Designing a minibinder against the Streptomyces mini-circle protein

The site on the mini-circle protein from Streptomyces poses a problem of mixed chemistry. Its helices expose leucines and aromatic rings, with charged side chains close by. A binder must cover the nonpolar surface while leaving each charge either a partner or access to water.

The target sequence is: MPSGWSPLELLKHLAYVERRWLRWGFLGEEMDERTAWGDDDPESGRWQVREDESPAQIRDLFARECAHSRRIVAAAGLQDRAADTGRFPPPAEPPTLSWILFHVLQEYARHAGHLDVVRELTDGRVGE

The starting design, an 87-residue minibinder, is: QITTEELFAKLAAIAKKVFADNPDDPALKKLLNSSDEGSEEQLLIIALDLIRYAFENPDDDFPLDDEDFDILMQAIKYIKKKNYKKR

Modelled complex:
Amino acid sequence: MPSGWSPLELLKHLAYVERRWLRWGFLGEEMDERTAWGDDDPESGRWQVREDESPAQIRDLFARECAHSRRIVAAAGLQDRAADTGRFPPPAEPPTLSWILFHVLQEYARHAGHLDVVRELTDGRVGE
Amino acid sequence: QITTEELFAKLAAIAKKVFADNPDDPALKKLLNSSDEGSEEQLLIIALDLIRYAFENPDDDFPLDDEDFDILMQAIKYIKKKNYKKR
């Protein structure tokens, strides 16, 4: 994983983490890899916020993906298996929801030290 | 030293505070009304929901003070120690 993620790059990355694990993963929503990964490059692990993307757009994207994830979890049991139409196709056994949520939590935990940086960005940025 | 039940109780208190303006949130109600209070899976759900909230609301001057954040990090560390080998 790249070190020194900007706060907006991190937030965008986490939005796609949510999408890949819950919508594409657990729910099995059919989507192509561009939709699932966005601007995330799986080979380099690099994440990019484009010059035409505002902080408000990135925050809204993250909020929408989190809302999808919350709805999925609310409608399911923790021992339910992921659908096989998305990220976890045959022949491998699909994971349980609890296994998926643990891995989403691990992604957040890897970046938890960056919470102060994200707060500073949206708290009017240092120097404003 | 700290038990799963103790961590859940602390996180539940934080969640009630954080979501005070929407006490009828279906996810919060499902979590807090469970008879399976304090289970490792309940702890996982509440910790994840709180850390999502922290990233959703970075400029909100309320939701997670330094003590709340420390408790959340303790819970995440505890959950990471648990064995989630089985898919």

All structures here, and all verdicts on whether an edit strengthens, weakens or maintains binding, come from computation rather than measurement. Each mutant is made from the best design so far, called the reference, and compared with it. Residues belong to the binder unless assigned to the target.

The first mutant carries F55L and R87K. In helix 3, F55 lies against target L10, L14, F62, Y108 and L115, while the terminal R87 touches target P95 and W99 and makes a backbone hydrogen bond to target R81. The predicted effect is negative. Leucine no longer reaches target L10 and L14, and lysine only grazes target W99. Either loss could account for the result.

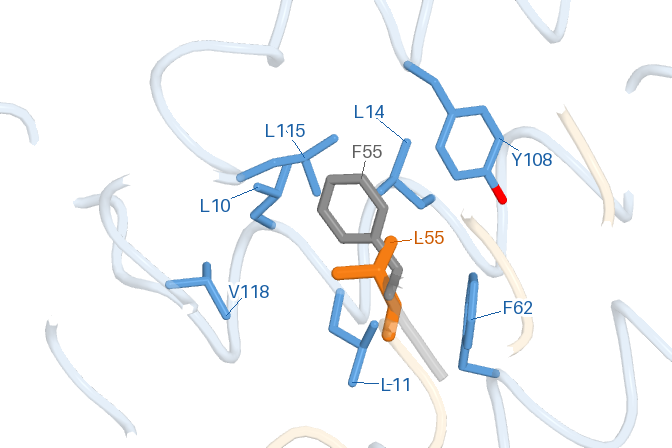
F55L near target L10, L14, F62 and Y108, with the old side chain gray, the new one orange and target residues blue. These views use one predicted model apiece and draw its polar contacts as dashes; only those that persist from model to model count as bonds in the text.

The next mutant combines R52Q, E56A and K86R. In helix 3, R52 forms a salt bridge with target E18, and E56 with target R70; the loop residue K86 brushes target W99. The calculation disfavors the combination. Glutamine still hydrogen-bonds to target E18, but both salt bridges disappear, which suggests that charge pairing is useful here.

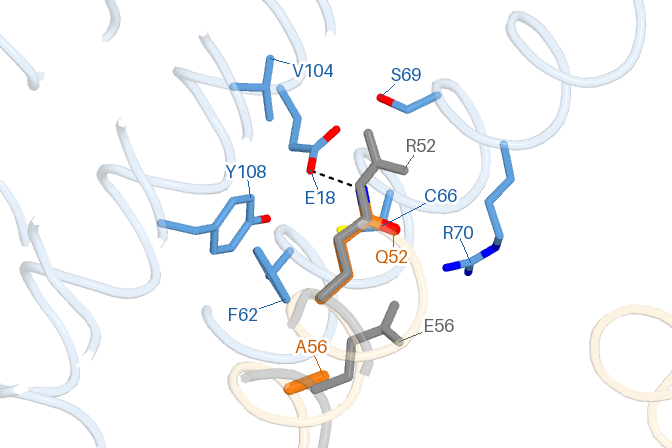
R52Q and E56A beside target E18, F62, R70 and Y108.

L44R, E56N and L64S are tried together. L44, in helix 3, rests on target L101, F102 and L105, E56 pairs with target R70, and the loop residue L64 just reaches target R119. The predicted effect is strongly negative, and no reliable bound arrangement emerges. Placing a charge in a nonpolar patch is a plausible cause, although the other edits may contribute.

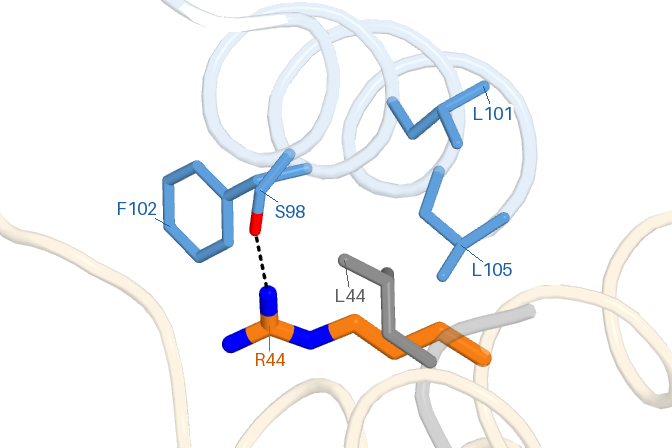
L44R among target L101, F102 and L105.

Another mutant contains L48F, L64I and F69M. From helix 3, L48 nestles among target L101, V104, L105 and Y108. L64 skims target R119, and F69 in helix 4 meets target L115. This set is heavily disfavored, leaving the binder's placement uncertain. Since all the replacements are hydrophobic, shape is the likelier problem, perhaps because a ring is too bulky at position 48.

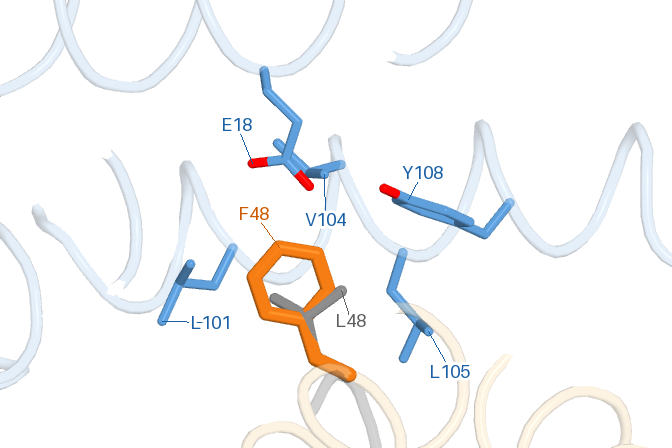
L48F with target L101, V104, L105 and Y108.

Y53K and D59T alter a helix 3 tyrosine that grazes target R70 and a loop aspartate that forms a salt bridge with target R59. The pair has a negative predicted effect. K53 brings positive charge near target R70, and T59 holds no lasting contact. Added repulsion and lost attraction may both count.

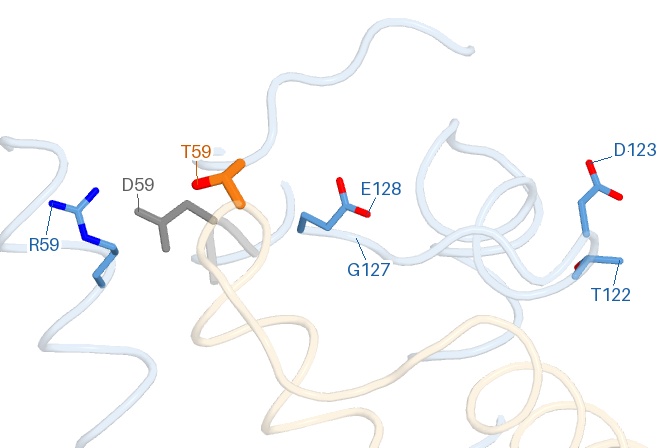
D59T near target R59, T122 and D123.

R52S and E56K replace the partners of target E18 and R70, respectively. The calculation strongly disfavors this mutant and yields no dependable complex. Serine is probably too short to stand in for arginine, and lysine reverses a charge that faced a positive target residue.

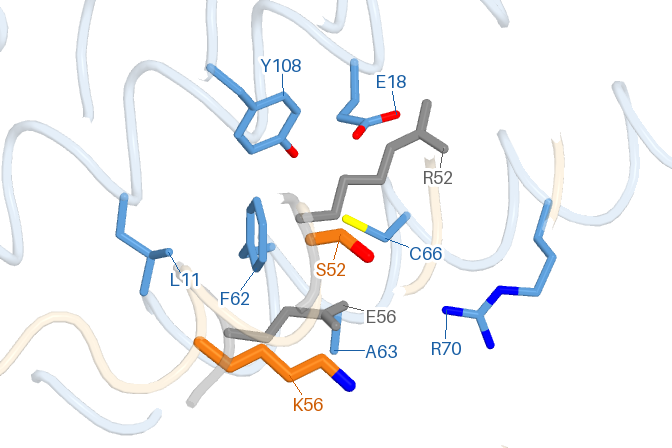
R52S and E56K with target E18, F62 and R70.

L44R returns, now with F69I. The original leucine contacts target L101, F102 and L105, and the phenylalanine contacts target L115. Here the predicted effect is negative. R44 retains only target L101, I69 meets target A109 instead, and I79 and Y84 both lose target F102. Poorer coverage of the nonpolar surface is a likely explanation, consistent with the earlier L44R mutant.

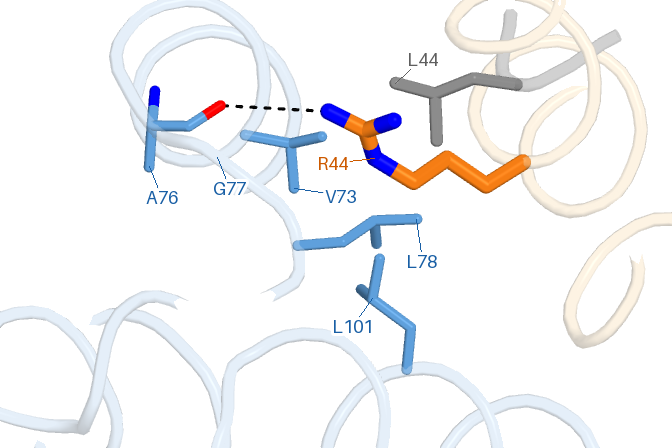
L44R near target V73, L78 and L101, with the old binder laid onto the new pose.

R52K, A54R and E56N all fall in helix 3. R52 and E56 pair with target E18 and R70, while A54 lightly touches target L115. The result is strongly negative in the calculation, with no trustworthy pose to inspect. A long, charged residue may fit poorly at position 54, but the edits cannot be separated.

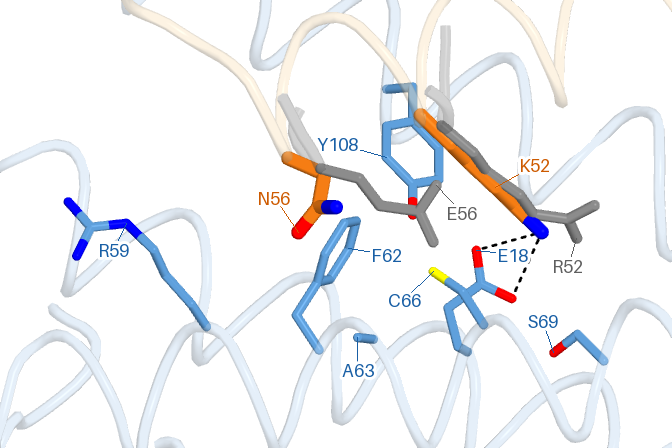
R52K and E56N beside target E18, F62, C66 and Y108.

A further mutant joins R52Q, F55M and L64W. It changes the partner of target E18, the ring against target L14 and Y108, and a leucine at the edge of target R119. It is sharply disfavored and cannot be placed with confidence. Weakening a salt bridge and the adjacent packing together may be too costly, and the tryptophan's role is unknown.

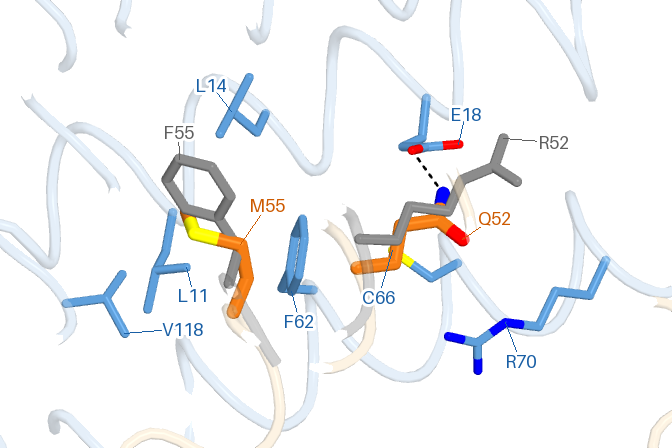
F55M and R52Q near target L14, E18, F62 and C66.

R52Q is next paired with A54K, replacing the arginine that bridges to target E18 and the alanine beside target L115. The predicted effect is large and negative, and the binding geometry is unresolved. R52Q did less harm alongside E56A and K86R, which casts suspicion on the long, positive side chain at position 54.

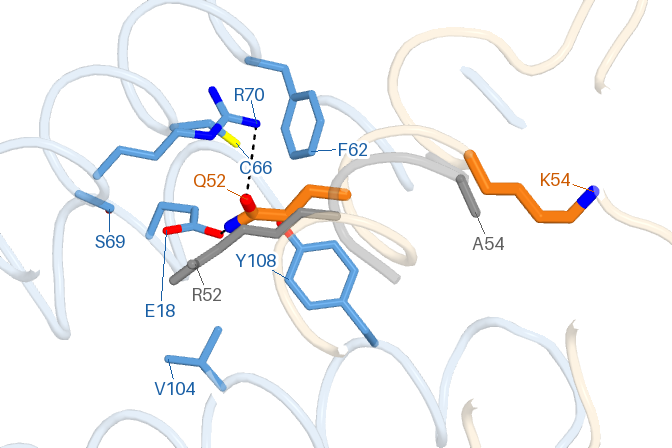
R52Q and A54K with target E18, C66 and Y108.

P58F and L72I change a loop proline that skims target V118 and T122 and a helix 4 leucine with no stable target contact. The calculation favors this mutant, which becomes the reference. F58 lies against target P7 and L115, while I72 stays out of contact. The added nonpolar packing probably explains the gain, although an internal effect of I72 is possible.

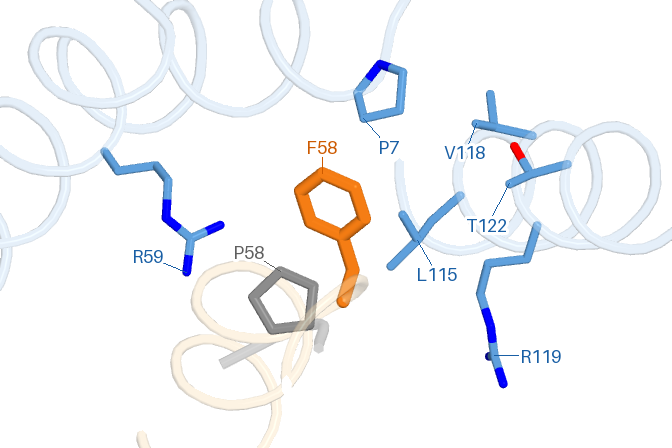
P58F near target P7, L115, V118 and T122.

On this new background come E41D and F55S. E41, in helix 3, touches target L78 and hydrogen-bonds to target Q79; F55 now sits among target L14, Y108, H111, A112 and L115. The predicted effect is negative. D41 loses the hydrogen bond, S55 contacts only target F62, and the binder shifts. As with leucine, a smaller residue at position 55 seems to leave space unfilled.

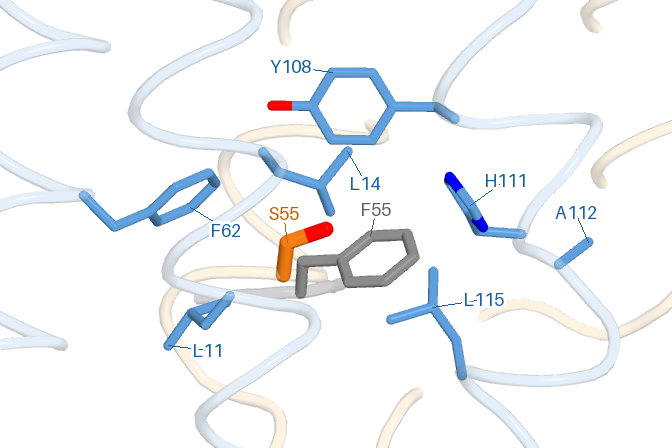
F55S among target L14, F62, Y108 and L115.

L44F and K80E replace a leucine lying on target L101 and L105 and a helix 4 lysine lying on target F102. The mutant is disfavored. F44 keeps the leucine's contacts and adds target F102, whereas E80 only brushes target F102 and A109. The contacts offer no clear explanation, though the ring may crowd the site or the lysine may be missed.

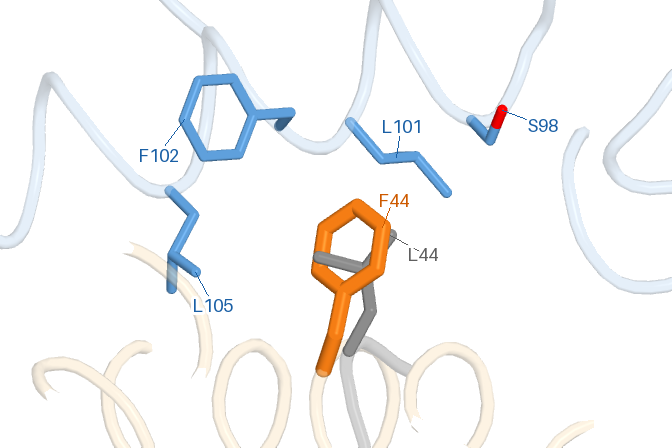
L44F beside target L101, F102 and L105.

I45N and F58L affect a helix 3 isoleucine against target L78 and the loop ring against target P7 and L115. The computed effect is strongly negative. L58 keeps the ring's partners, but N45 leaves target L78 and scarcely reaches target V73, and the binder moves. This points to lost nonpolar packing at position 45, without clearing F58L.

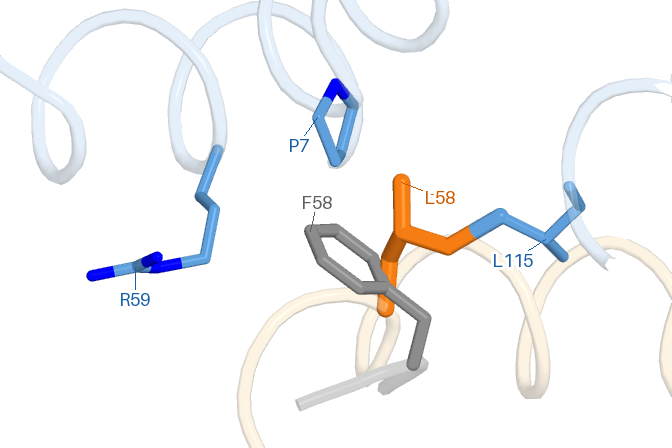
F58L with target P7, R59 and L115.

R52W, D59N and D60N replace the salt bridge partners of target E18 and R59, along with a loop aspartate that has no steady partner. The calculation heavily disfavors them and finds no convincing pose. Neither ion pair can form, and the broad tryptophan ring may also be hard to accommodate.

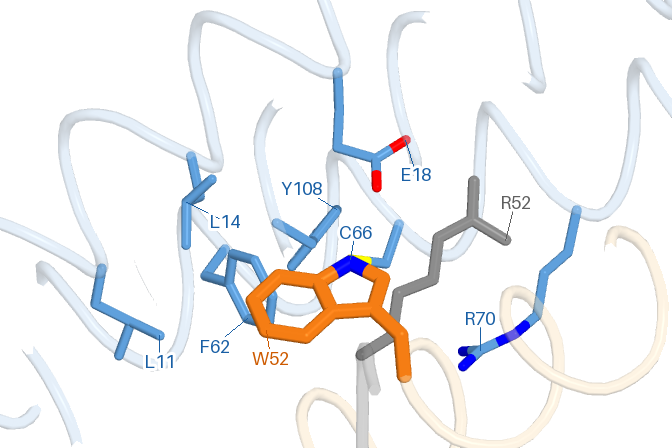
R52W near target E18, C66 and Y108, with the mutant laid onto the reference pose.

R52K and D60H again change that free aspartate and the arginine, which pairs with target E18 and lies along target C66 and Y108. The predicted effect is about neutral, and the reference is retained. K52 preserves the salt bridge and the contact with target Y108, while H60 remains unengaged. Positive charge thus appears to be the main requirement at position 52, and the earlier R52K mutant probably suffered from A54R, E56N or both.

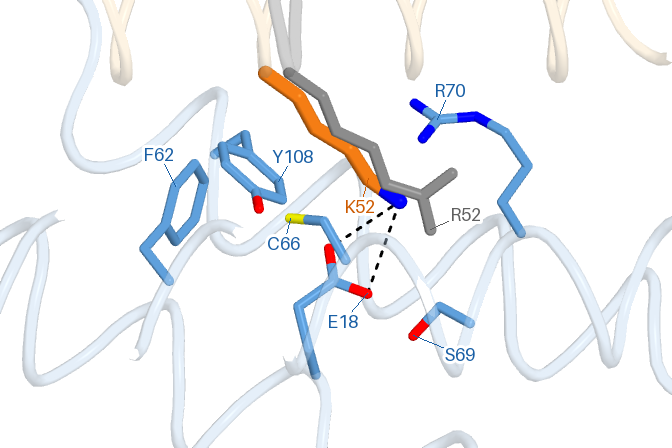
R52K beside target E18, C66, R70 and Y108.

L28I, in helix 2, and N83G, in the terminal loop, alter residues with no sustained target contact. Their predicted effect is positive, and both are carried forward. I28 stays off the target, G83 grazes target F102, and R87 gains a hydrogen bond to the backbone of target E93. Glycine may let the tail settle more comfortably, but these small changes do not establish the cause.

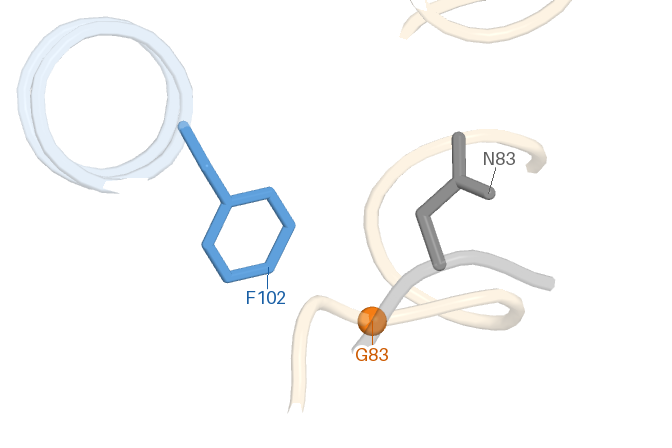
N83G near target F102.

F62D, K77R and K80Q are then combined. The binder's loop residue F62 rests on target R119; in helix 4, K77 has no regular contact and K80 now only skims target F102 and A109. The mutant is favored by the calculation and becomes the reference. D62 and R77 make no steady contact, and Q80 lightly touches target F102, Q106 and A109. However, the backbones of D60 and L64 now hydrogen-bond to target R119. A rearranged loop may therefore outweigh some lost packing at F55 and I76 and the approach of D61 to the like-charged target D123.

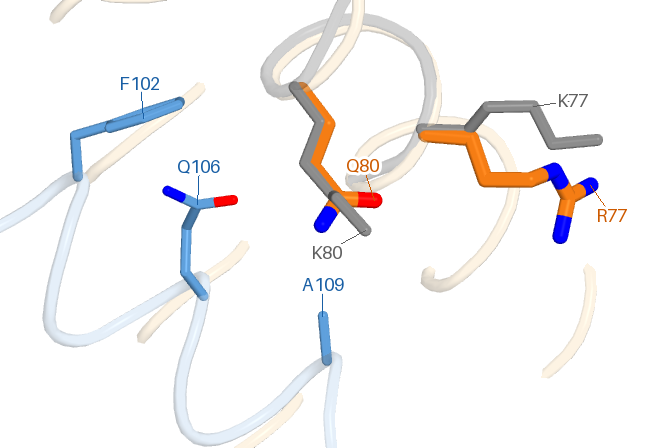
K80Q and K77R near target F102, Q106 and A109.

This mutant is the best design overall and is strongly favored over the start in the calculation. It carries L28I, P58F, F62D, L72I, K77R, K80Q and N83G.

Its sequence is: QITTEELFAKLAAIAKKVFADNPDDPAIKKLLNSSDEGSEEQLLIIALDLIRYAFENFDDDDPLDDEDFDIIMQAIRYIQKKGYKKR

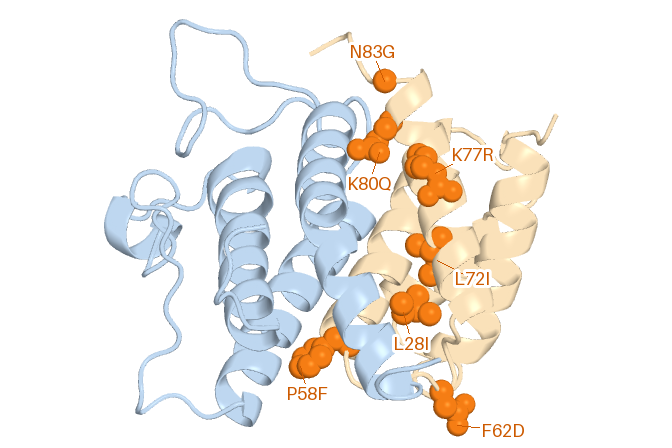
The final complex, with the target pale blue, the binder pale orange and side chains that differ from the start as orange spheres.

For this target, the predictions favor a nonpolar face on binder helix 3, with aliphatic residues at 44, 45, 48 and 51 and phenylalanine at 55, covering the surface from target L78 across L105 and Y108 to L115. Phenylalanine at 58 extends that face to target P7, L8 and L11, and F69, M73, I76, I79 and Y84 add packing alongside it.

Around this core, the favored design matches charges: arginine or lysine at 52 for target E18, and aspartates at 49, 59 and 66 for target R70, R59 and R119, respectively. It also offers loop backbone to target R119 and keeps R87 against target P95 and W99. Although most evidence comes from combined edits, the predictions argue against polar or charged residues in the nonpolar face, rings at 44 or 48, smaller residues at 55, long positive side chains at 54, and removal of the charges at 52, 56 and 59.